Client: My target is a zinc finger CGNR domain-containing protein from Actinomycetes.

Target sequence: MGGEPLVALDLADTLLLAAQPPVDLIDSPAAGATWWTVQAARLPEGPTPSLEATRALRAAIRDVLDAHLAGRPPLDTSIEDINAAAAAVPTSPRIVRTRTGIATQTRWHTEQGGNAALAALARETIELLASPERLATLRRCANPSCSMLFLAATKRRTWCAANVCGNRVRVARHYERTRGENKNP

Starting minibinder: MTLPELLAEEARGASPHERQDQLAAANEARRRLPPSASDEEVAQFLLERHAGDPHAARFYRRIRDALRR

This is the structural model for those sequences.
Amino acid sequence: MGGEPLVALDLADTLLLAAQPPVDLIDSPAAGATWWTVQAARLPEGPTPSLEATRALRAAIRDVLDAHLAGRPPLDTSIEDINAAAAAVPTSPRIVRTRTGIATQTRWHTEQGGNAALAALARETIELLASPERLATLRRCANPSCSMLFLAATKRRTWCAANVCGNRVRVARHYERTRGENKNP
Amino acid sequence: MTLPELLAEEARGASPHERQDQLAAANEARRRLPPSASDEEVAQFLLERHAGDPHAARFYRRIRDALRR
């Protein structure tokens, strides 16, 4: 699969509970809107979800993925929330003509007022859970100070790697070091 | 273009981890600056805060310069 495979995993990883202090990359309406804007090329068109709806779906996605990794059942409410988000915007396949022939496209049915971006992430999560091969590649970073989830491309990979966790530590320490009256470069 | 749109555009090819670092930095800038700060002022703040990291400084300079156009 090209690129990072799932926006749903990127959403789950906006919450870094192992960090000191814990980090939440979507801790305000502006932060949430920025996050969705960055994802836009990978999502169906539509309005930006509210912060509250975004955080609610994140909690449900994190619960089902954490439950899998822990060998425990997920919460019924997490399952219900993911299913409801997906169902709020049903999809259908369609054929489209292209310059080189025929391609398929997903139509997102927003007539009932659901949010297509939330439905897309919910659908990604359902499809991951329905694929034993892909789900078996789900890993938590081996660094105990990291909470990031990822799909391992090879069995040898144990990352989100030390360089990712190191980068986050370096970025945070840089901000702390430069917050005073430091000289400008 | 807005700062979030430029973050998305200039991060093409960036890893998900790099995108998350960039988002964390932008969120910090928004917390430190007044709510009325322009996208250009945010980009300038980020450039100054990352002056010790040539790779990051180059990234934020490109964004600031794009916002000035």

How does the binder sit?

Consultant: All structures and outcomes here are predicted, not measured. On the binder's first helix, Pro4 rests against target Thr34 and Thr37, and Ala8 against target Val38. On its second, His17 meets target Met148, Cys160 and Val164. Binder Gln20 lies against target Leu25, whose backbone hydrogen-bonds with binder Asn27. Binder Arg31 forms a salt bridge with target Asp27, while binder Arg19 sits near a like charge, target Arg42. This is our first incumbent, the design that replacements are made in and judged against.

Client: What does p.Glu28Asp/p.Glu48Thr do? These glutamates, in helices two and three, have no lasting target contact.

Consultant: That design is expected to be a much weaker binder, with no reliable placement on the target. Both new residues favor helices less than glutamate does, so the fold may suffer.

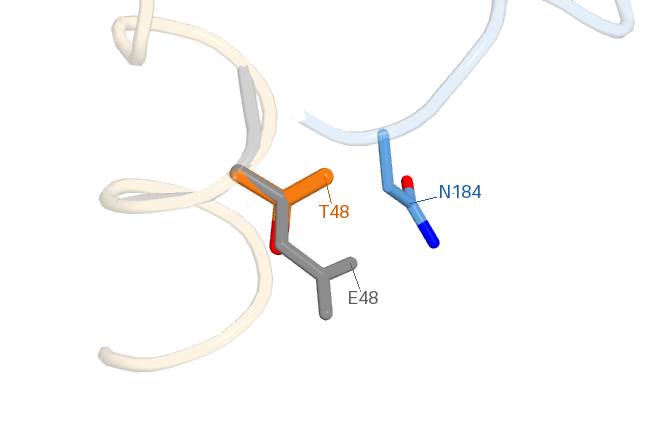
Binder p.Glu48Thr overlaid on the incumbent's pose near target Asn184, with the old side chain gray, the new orange and target residues blue. Throughout, dashed lines are the polar contacts of just the one model drawn; the text counts only contacts that most of the models share.

Client: And p.Arg49Leu? That helix-three arginine also lacks a regular target partner.

Consultant: A much weaker binder is expected. Its bound position is uncertain, and the interface contacts don't explain why.

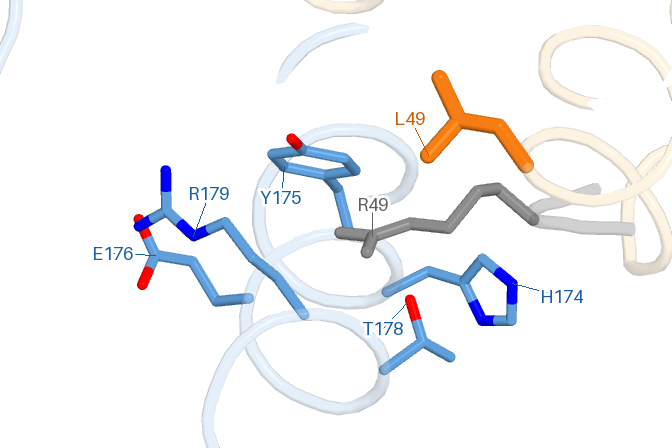
Binder p.Arg49Leu with target His174, Tyr175, Glu176, Thr178 and Arg179.

Client: What about p.Pro4Ala/p.Leu23Val? Pro4 meets target Thr34 and Thr37, while Leu23, in helix two, grazes target Thr34, Trp35 and Val38.

Consultant: It is expected to be a weaker binder. The binder shifts: Ala4 keeps only target Thr37, Val23 settles against target Leu25, Trp35 and Val38, and binder Arg30 reaches target Ala30. The added packing apparently fails to compensate, though neither replacement can be blamed alone.

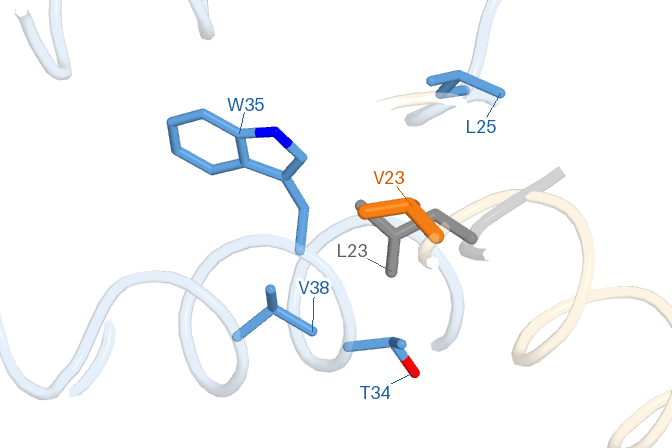
Binder p.Leu23Val with target Leu25, Thr34, Trp35 and Val38.

Client: How does p.Asn27Lys fare, where asparagine hydrogen-bonds to the backbone of target Leu25?

Consultant: Expect a far weaker binder. No dependable arrangement emerges. A long, charged lysine probably cannot reproduce the short amide's hydrogen bond.

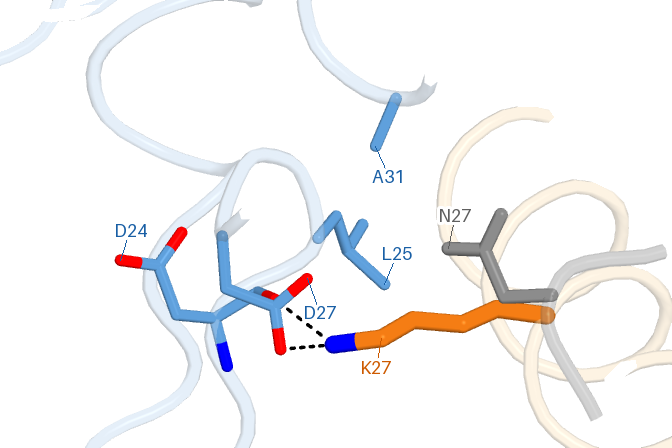
Binder p.Asn27Lys with target Asp24, Leu25, Asp27 and Ala31.

Client: And p.Pro16Arg? This helix-two proline only brushes target Glu4.

Consultant: This design is expected to be a much stronger binder and becomes the incumbent. Arg16 forms salt bridges with target Asp10 and Asp13, lies against target Met148 and hydrogen-bonds to the backbone of target Leu149. Its reach and positive charge likely satisfy an acidic patch that proline leaves unused.

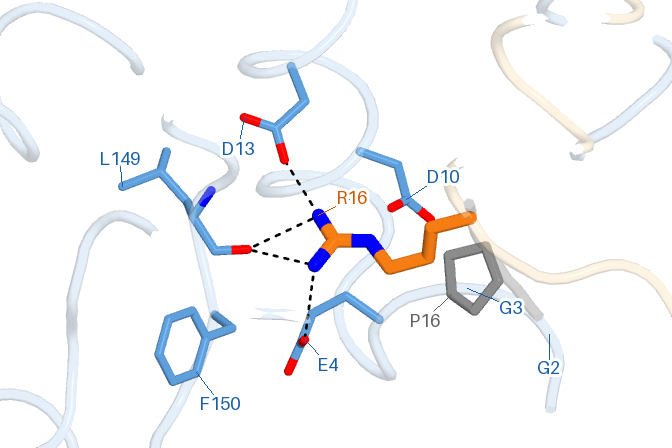
Binder p.Pro16Arg with target Glu4, Asp10, Asp13 and Leu149.

Client: What about p.Arg12His/p.Arg16Leu? Arg12, in helix one, has no consistent target contact, and Arg16 holds that acidic patch.

Consultant: The expectation is a much weaker binder. It sits differently, His12 finds no partner, and Leu16 retains only target Met148. Losing the salt bridges is the likely cause, although the replacements come together.

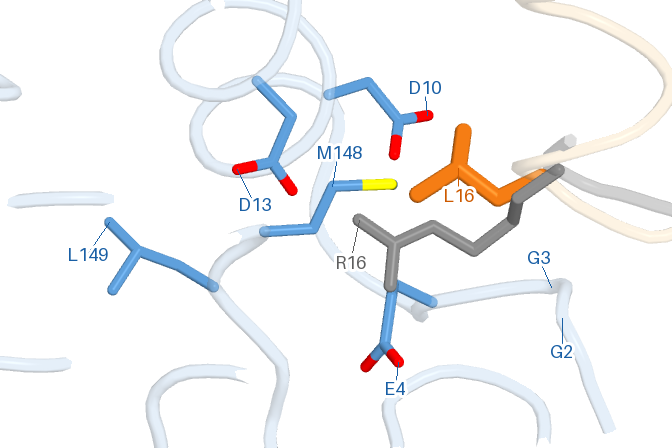
Binder p.Arg16Leu with target Asp10, Asp13, Met148 and Leu149.

Client: And p.Ala8Met/p.Ala14Ser? Ala8 touches target Val38, while Ala14, in a loop, has no regular partner.

Consultant: Together they are expected to make a weaker binder. Met8 still touches target Val38 and Ser14 stays free, so the contacts offer no clear explanation.

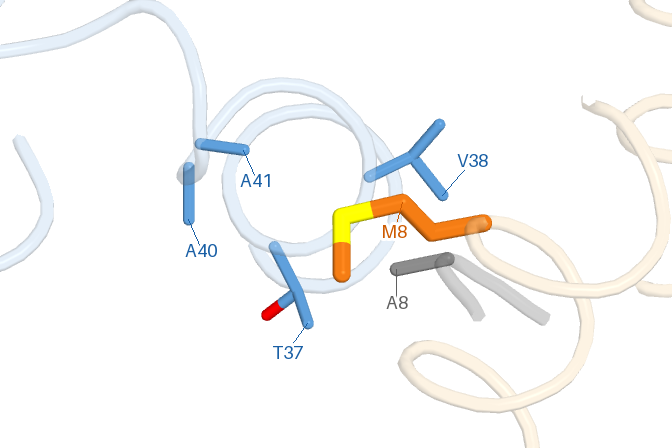
Binder p.Ala8Met with target Thr37, Val38, Ala40 and Ala41.

Client: What of p.Pro4Arg/p.Arg16Leu, changing the proline on the target's threonines and the arginine on its aspartates?

Consultant: That is expected to be a far weaker binder, and it cannot be placed with confidence. Leucine cannot form salt bridges, and losing the proline may add to the damage.

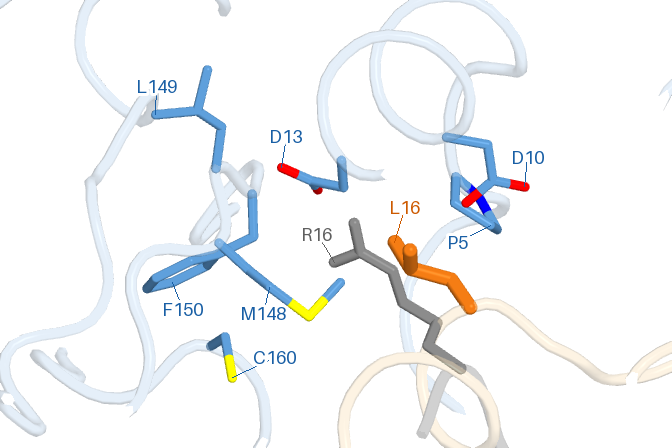
Binder p.Arg16Leu with target Asp10, Asp13, Met148 and Phe150.

Client: How about p.Leu7Trp? This helix-one leucine lightly touches target Thr34 and Val38.

Consultant: A much weaker binder is expected. Trp7 merely grazes target Val38, and the binder moves. Its Arg30 gains target Ala30, but its Pro4, Ala8 and His17 lose target Thr34, Val38 and Arg168, respectively. The bulky ring may disturb how the helix seats.

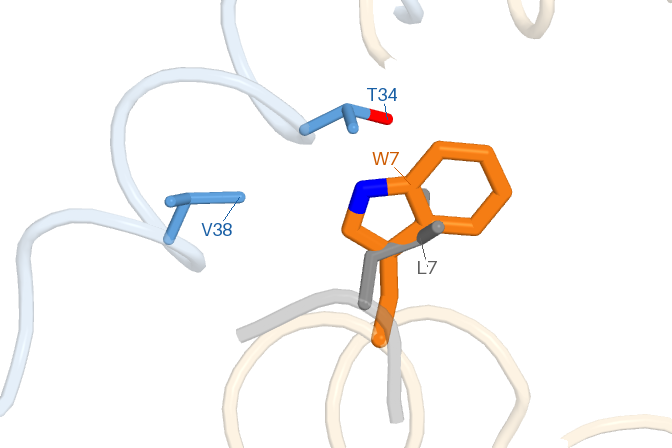
Binder p.Leu7Trp with target Thr34 and Val38.

Client: And p.Ala14Val, at the loop alanine with no target partner?

Consultant: It is expected to bind about as well as the incumbent, which stays. Val14 makes a backbone-to-backbone hydrogen bond with target Gly2, which apparently adds little.

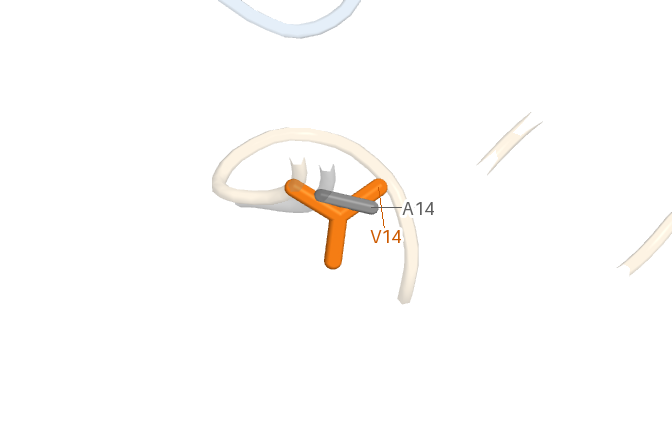
Binder p.Ala14Val, with no target residue close enough to draw.

Client: What does p.Pro4Leu do alone, where proline meets target Thr34 and Thr37?

Consultant: Expect a much weaker binder. Leu4 keeps both threonines, but the binder repositions. Its Ala8 trades target Val38 for Thr37, its Arg12 reaches target Ala41, and its Arg19 pairs with target Asp10. Meanwhile, its His17 loses target Arg168 and its Asn27 loses target Ala31. Proline's compact ring may set a better alignment for the whole interface.

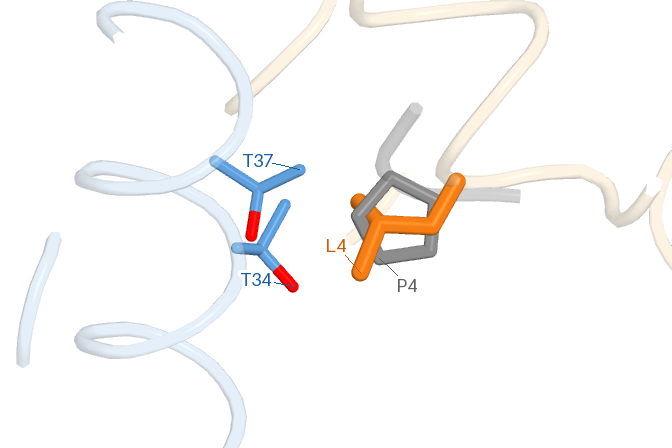
Binder p.Pro4Leu with target Thr34 and Thr37.

Client: And p.Asn27Pro/p.Phe45Tyr? Asn27 bonds to target Leu25 and touches target Ala31. Phe45, in helix three, has no lasting target contact.

Consultant: This is expected to be a far weaker binder, with no trustworthy bound position. Proline lacks the amide and can distort a helix, which is a plausible cause, though the tyrosine may contribute.

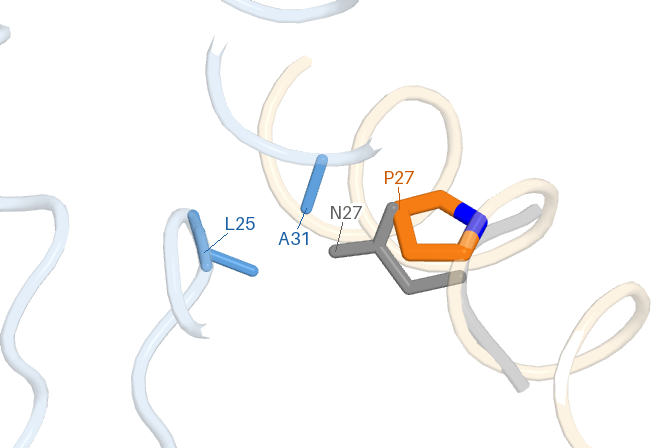
Binder p.Asn27Pro overlaid on the incumbent's pose, with target Leu25 and Ala31.

Client: What about p.Glu5Val/p.Arg31Val? Glu5, in helix one, skims target Thr37, and Arg31 pairs with target Asp27.

Consultant: The pair is expected to give a much weaker binder. Val5 still skims the threonine, but Val31 has no partner, and binder His17 loses target Arg168. The missing salt bridge is the likelier cause, though it isn't isolated.

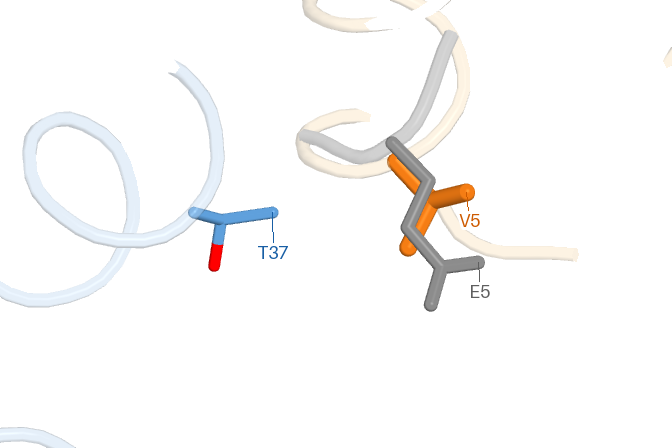
Binder p.Glu5Val with target Thr37.

Client: And p.Arg16Thr/p.Arg19Tyr? Arg16 bridges to target Asp10 and Asp13, while Arg19 neighbors target Arg42.

Consultant: A far weaker binder is expected, and its placement is unresolved. Short, neutral threonine probably abandons the acidic patch, leaving the tyrosine's own effect unknown.

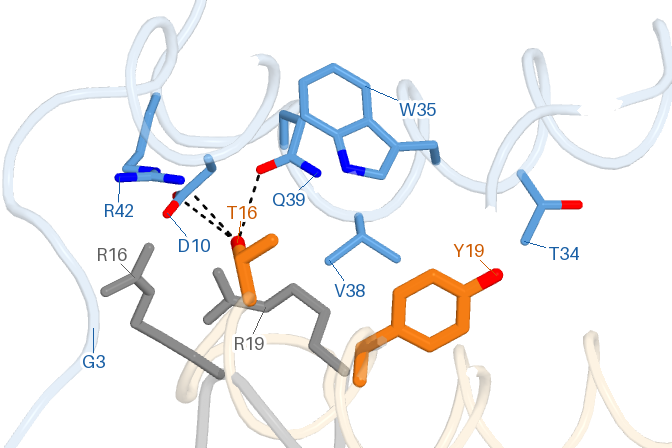
Binder p.Arg16Thr/p.Arg19Tyr with target Asp10, Trp35, Val38 and Arg42.

Client: How about p.Pro4His/p.Arg12Trp? Pro4 rests on the target's threonines, and Arg12 is unengaged.

Consultant: That design is expected to be a much weaker binder. No convincing complex emerges. This fits a preference for proline, but the large tryptophan could also interfere.

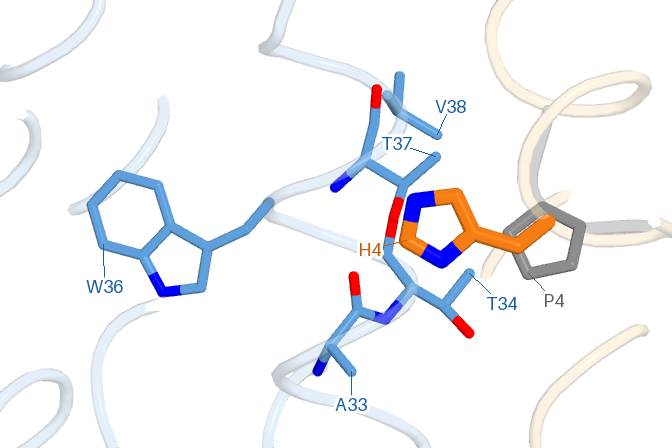
Binder p.Pro4His overlaid on the incumbent's pose, with target Thr34, Thr37 and Val38.

Client: And p.Arg19Leu/p.Leu46Met? Arg19 sits near target Arg42, while Leu46, in helix three, has no regular target contact.

Consultant: It is expected to be a stronger binder, so both replacements join Arg16 in the incumbent. Leu19 nestles against target Val38, Met46 stays off the interface, and binder Arg30 gains a hydrogen bond to target Thr34. Exchanging charge repulsion for nonpolar packing plausibly helps, though the credit belongs to the pair.

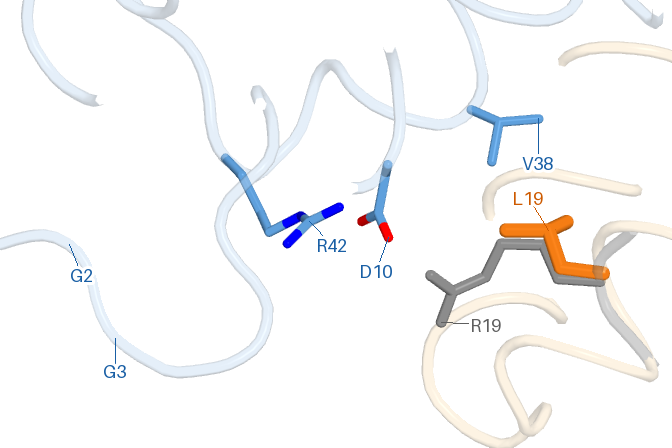
Binder p.Arg19Leu with target Asp10, Val38 and Arg42.

Client: What about p.His17Arg? The histidine now lies against target Cys146, Met148, Cys160, Val164 and Cys165.

Consultant: Expect a much weaker binder. Arg17 keeps those neighbors, and binder Leu23 gains target Leu25, but the new positive charge sits close to target Arg168. Repulsion likely outweighs the packing.

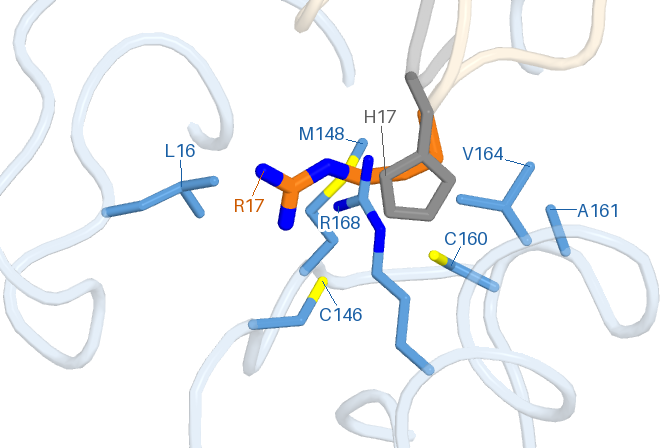
Binder p.His17Arg with target Cys146, Met148, Cys160, Val164 and Arg168.

Client: And p.Phe59Val? This helix-four phenylalanine has no persistent target contact.

Consultant: The design is expected to be a stronger binder and becomes the incumbent. Val59 has no target partner either, but binder Arg16 gains a salt bridge with target Glu4. The effect is presumably indirect, perhaps through altered packing within the binder.

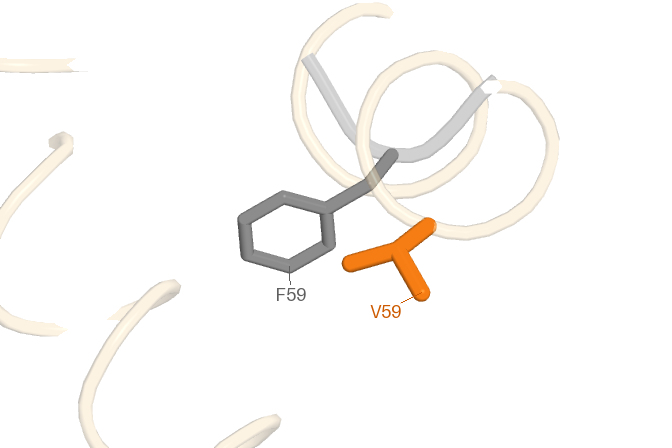
Binder p.Phe59Val, with no target residue near enough to show.

Client: Which design is best overall?

Consultant: The one carrying p.Pro16Arg/p.Arg19Leu/p.Leu46Met/p.Phe59Val, which is expected to be a much stronger binder than the start and has a confidently predicted interface.

Its sequence: MTLPELLAEEARGASRHELQDQLAAANEARRRLPPSASDEEVAQFMLERHAGDPHAARVYRRIRDALRR

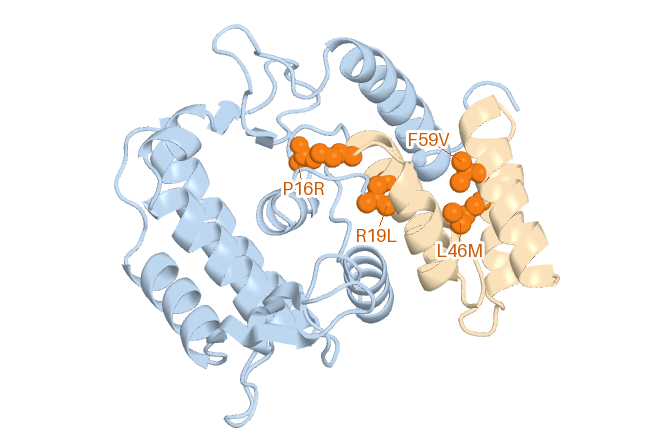
The whole final complex, with the target pale blue, the binder pale orange and side chains that differ from the start as orange spheres.

Client: So what does this target want from a binder?

Consultant: The predictions favor an interface carried mainly by helix two. The clearest gain is binder Arg16, reaching target Glu4, Asp10 and Asp13. They also favor histidine at binder position 17 against the target's cysteine-rich patch, Asn27 for its hydrogen bond to target Leu25, and probably Arg31 opposite target Asp27 and a nonpolar residue at 19 against target Val38. Binder Gln20 and Arg30 add hydrogen bonds to target Asp13's backbone and target Thr34, though neither is varied. On helix one, they favor Pro4 against the target's threonines and perhaps a small residue at 8.

They disfavor positive charge beside target Arg168 and probably Arg42, tryptophan at binder position 7, and giving up the polar anchors. Binder positions outside the interface also need care, since valine at 59 helps predicted binding while leucine at 49 sharply reduces it.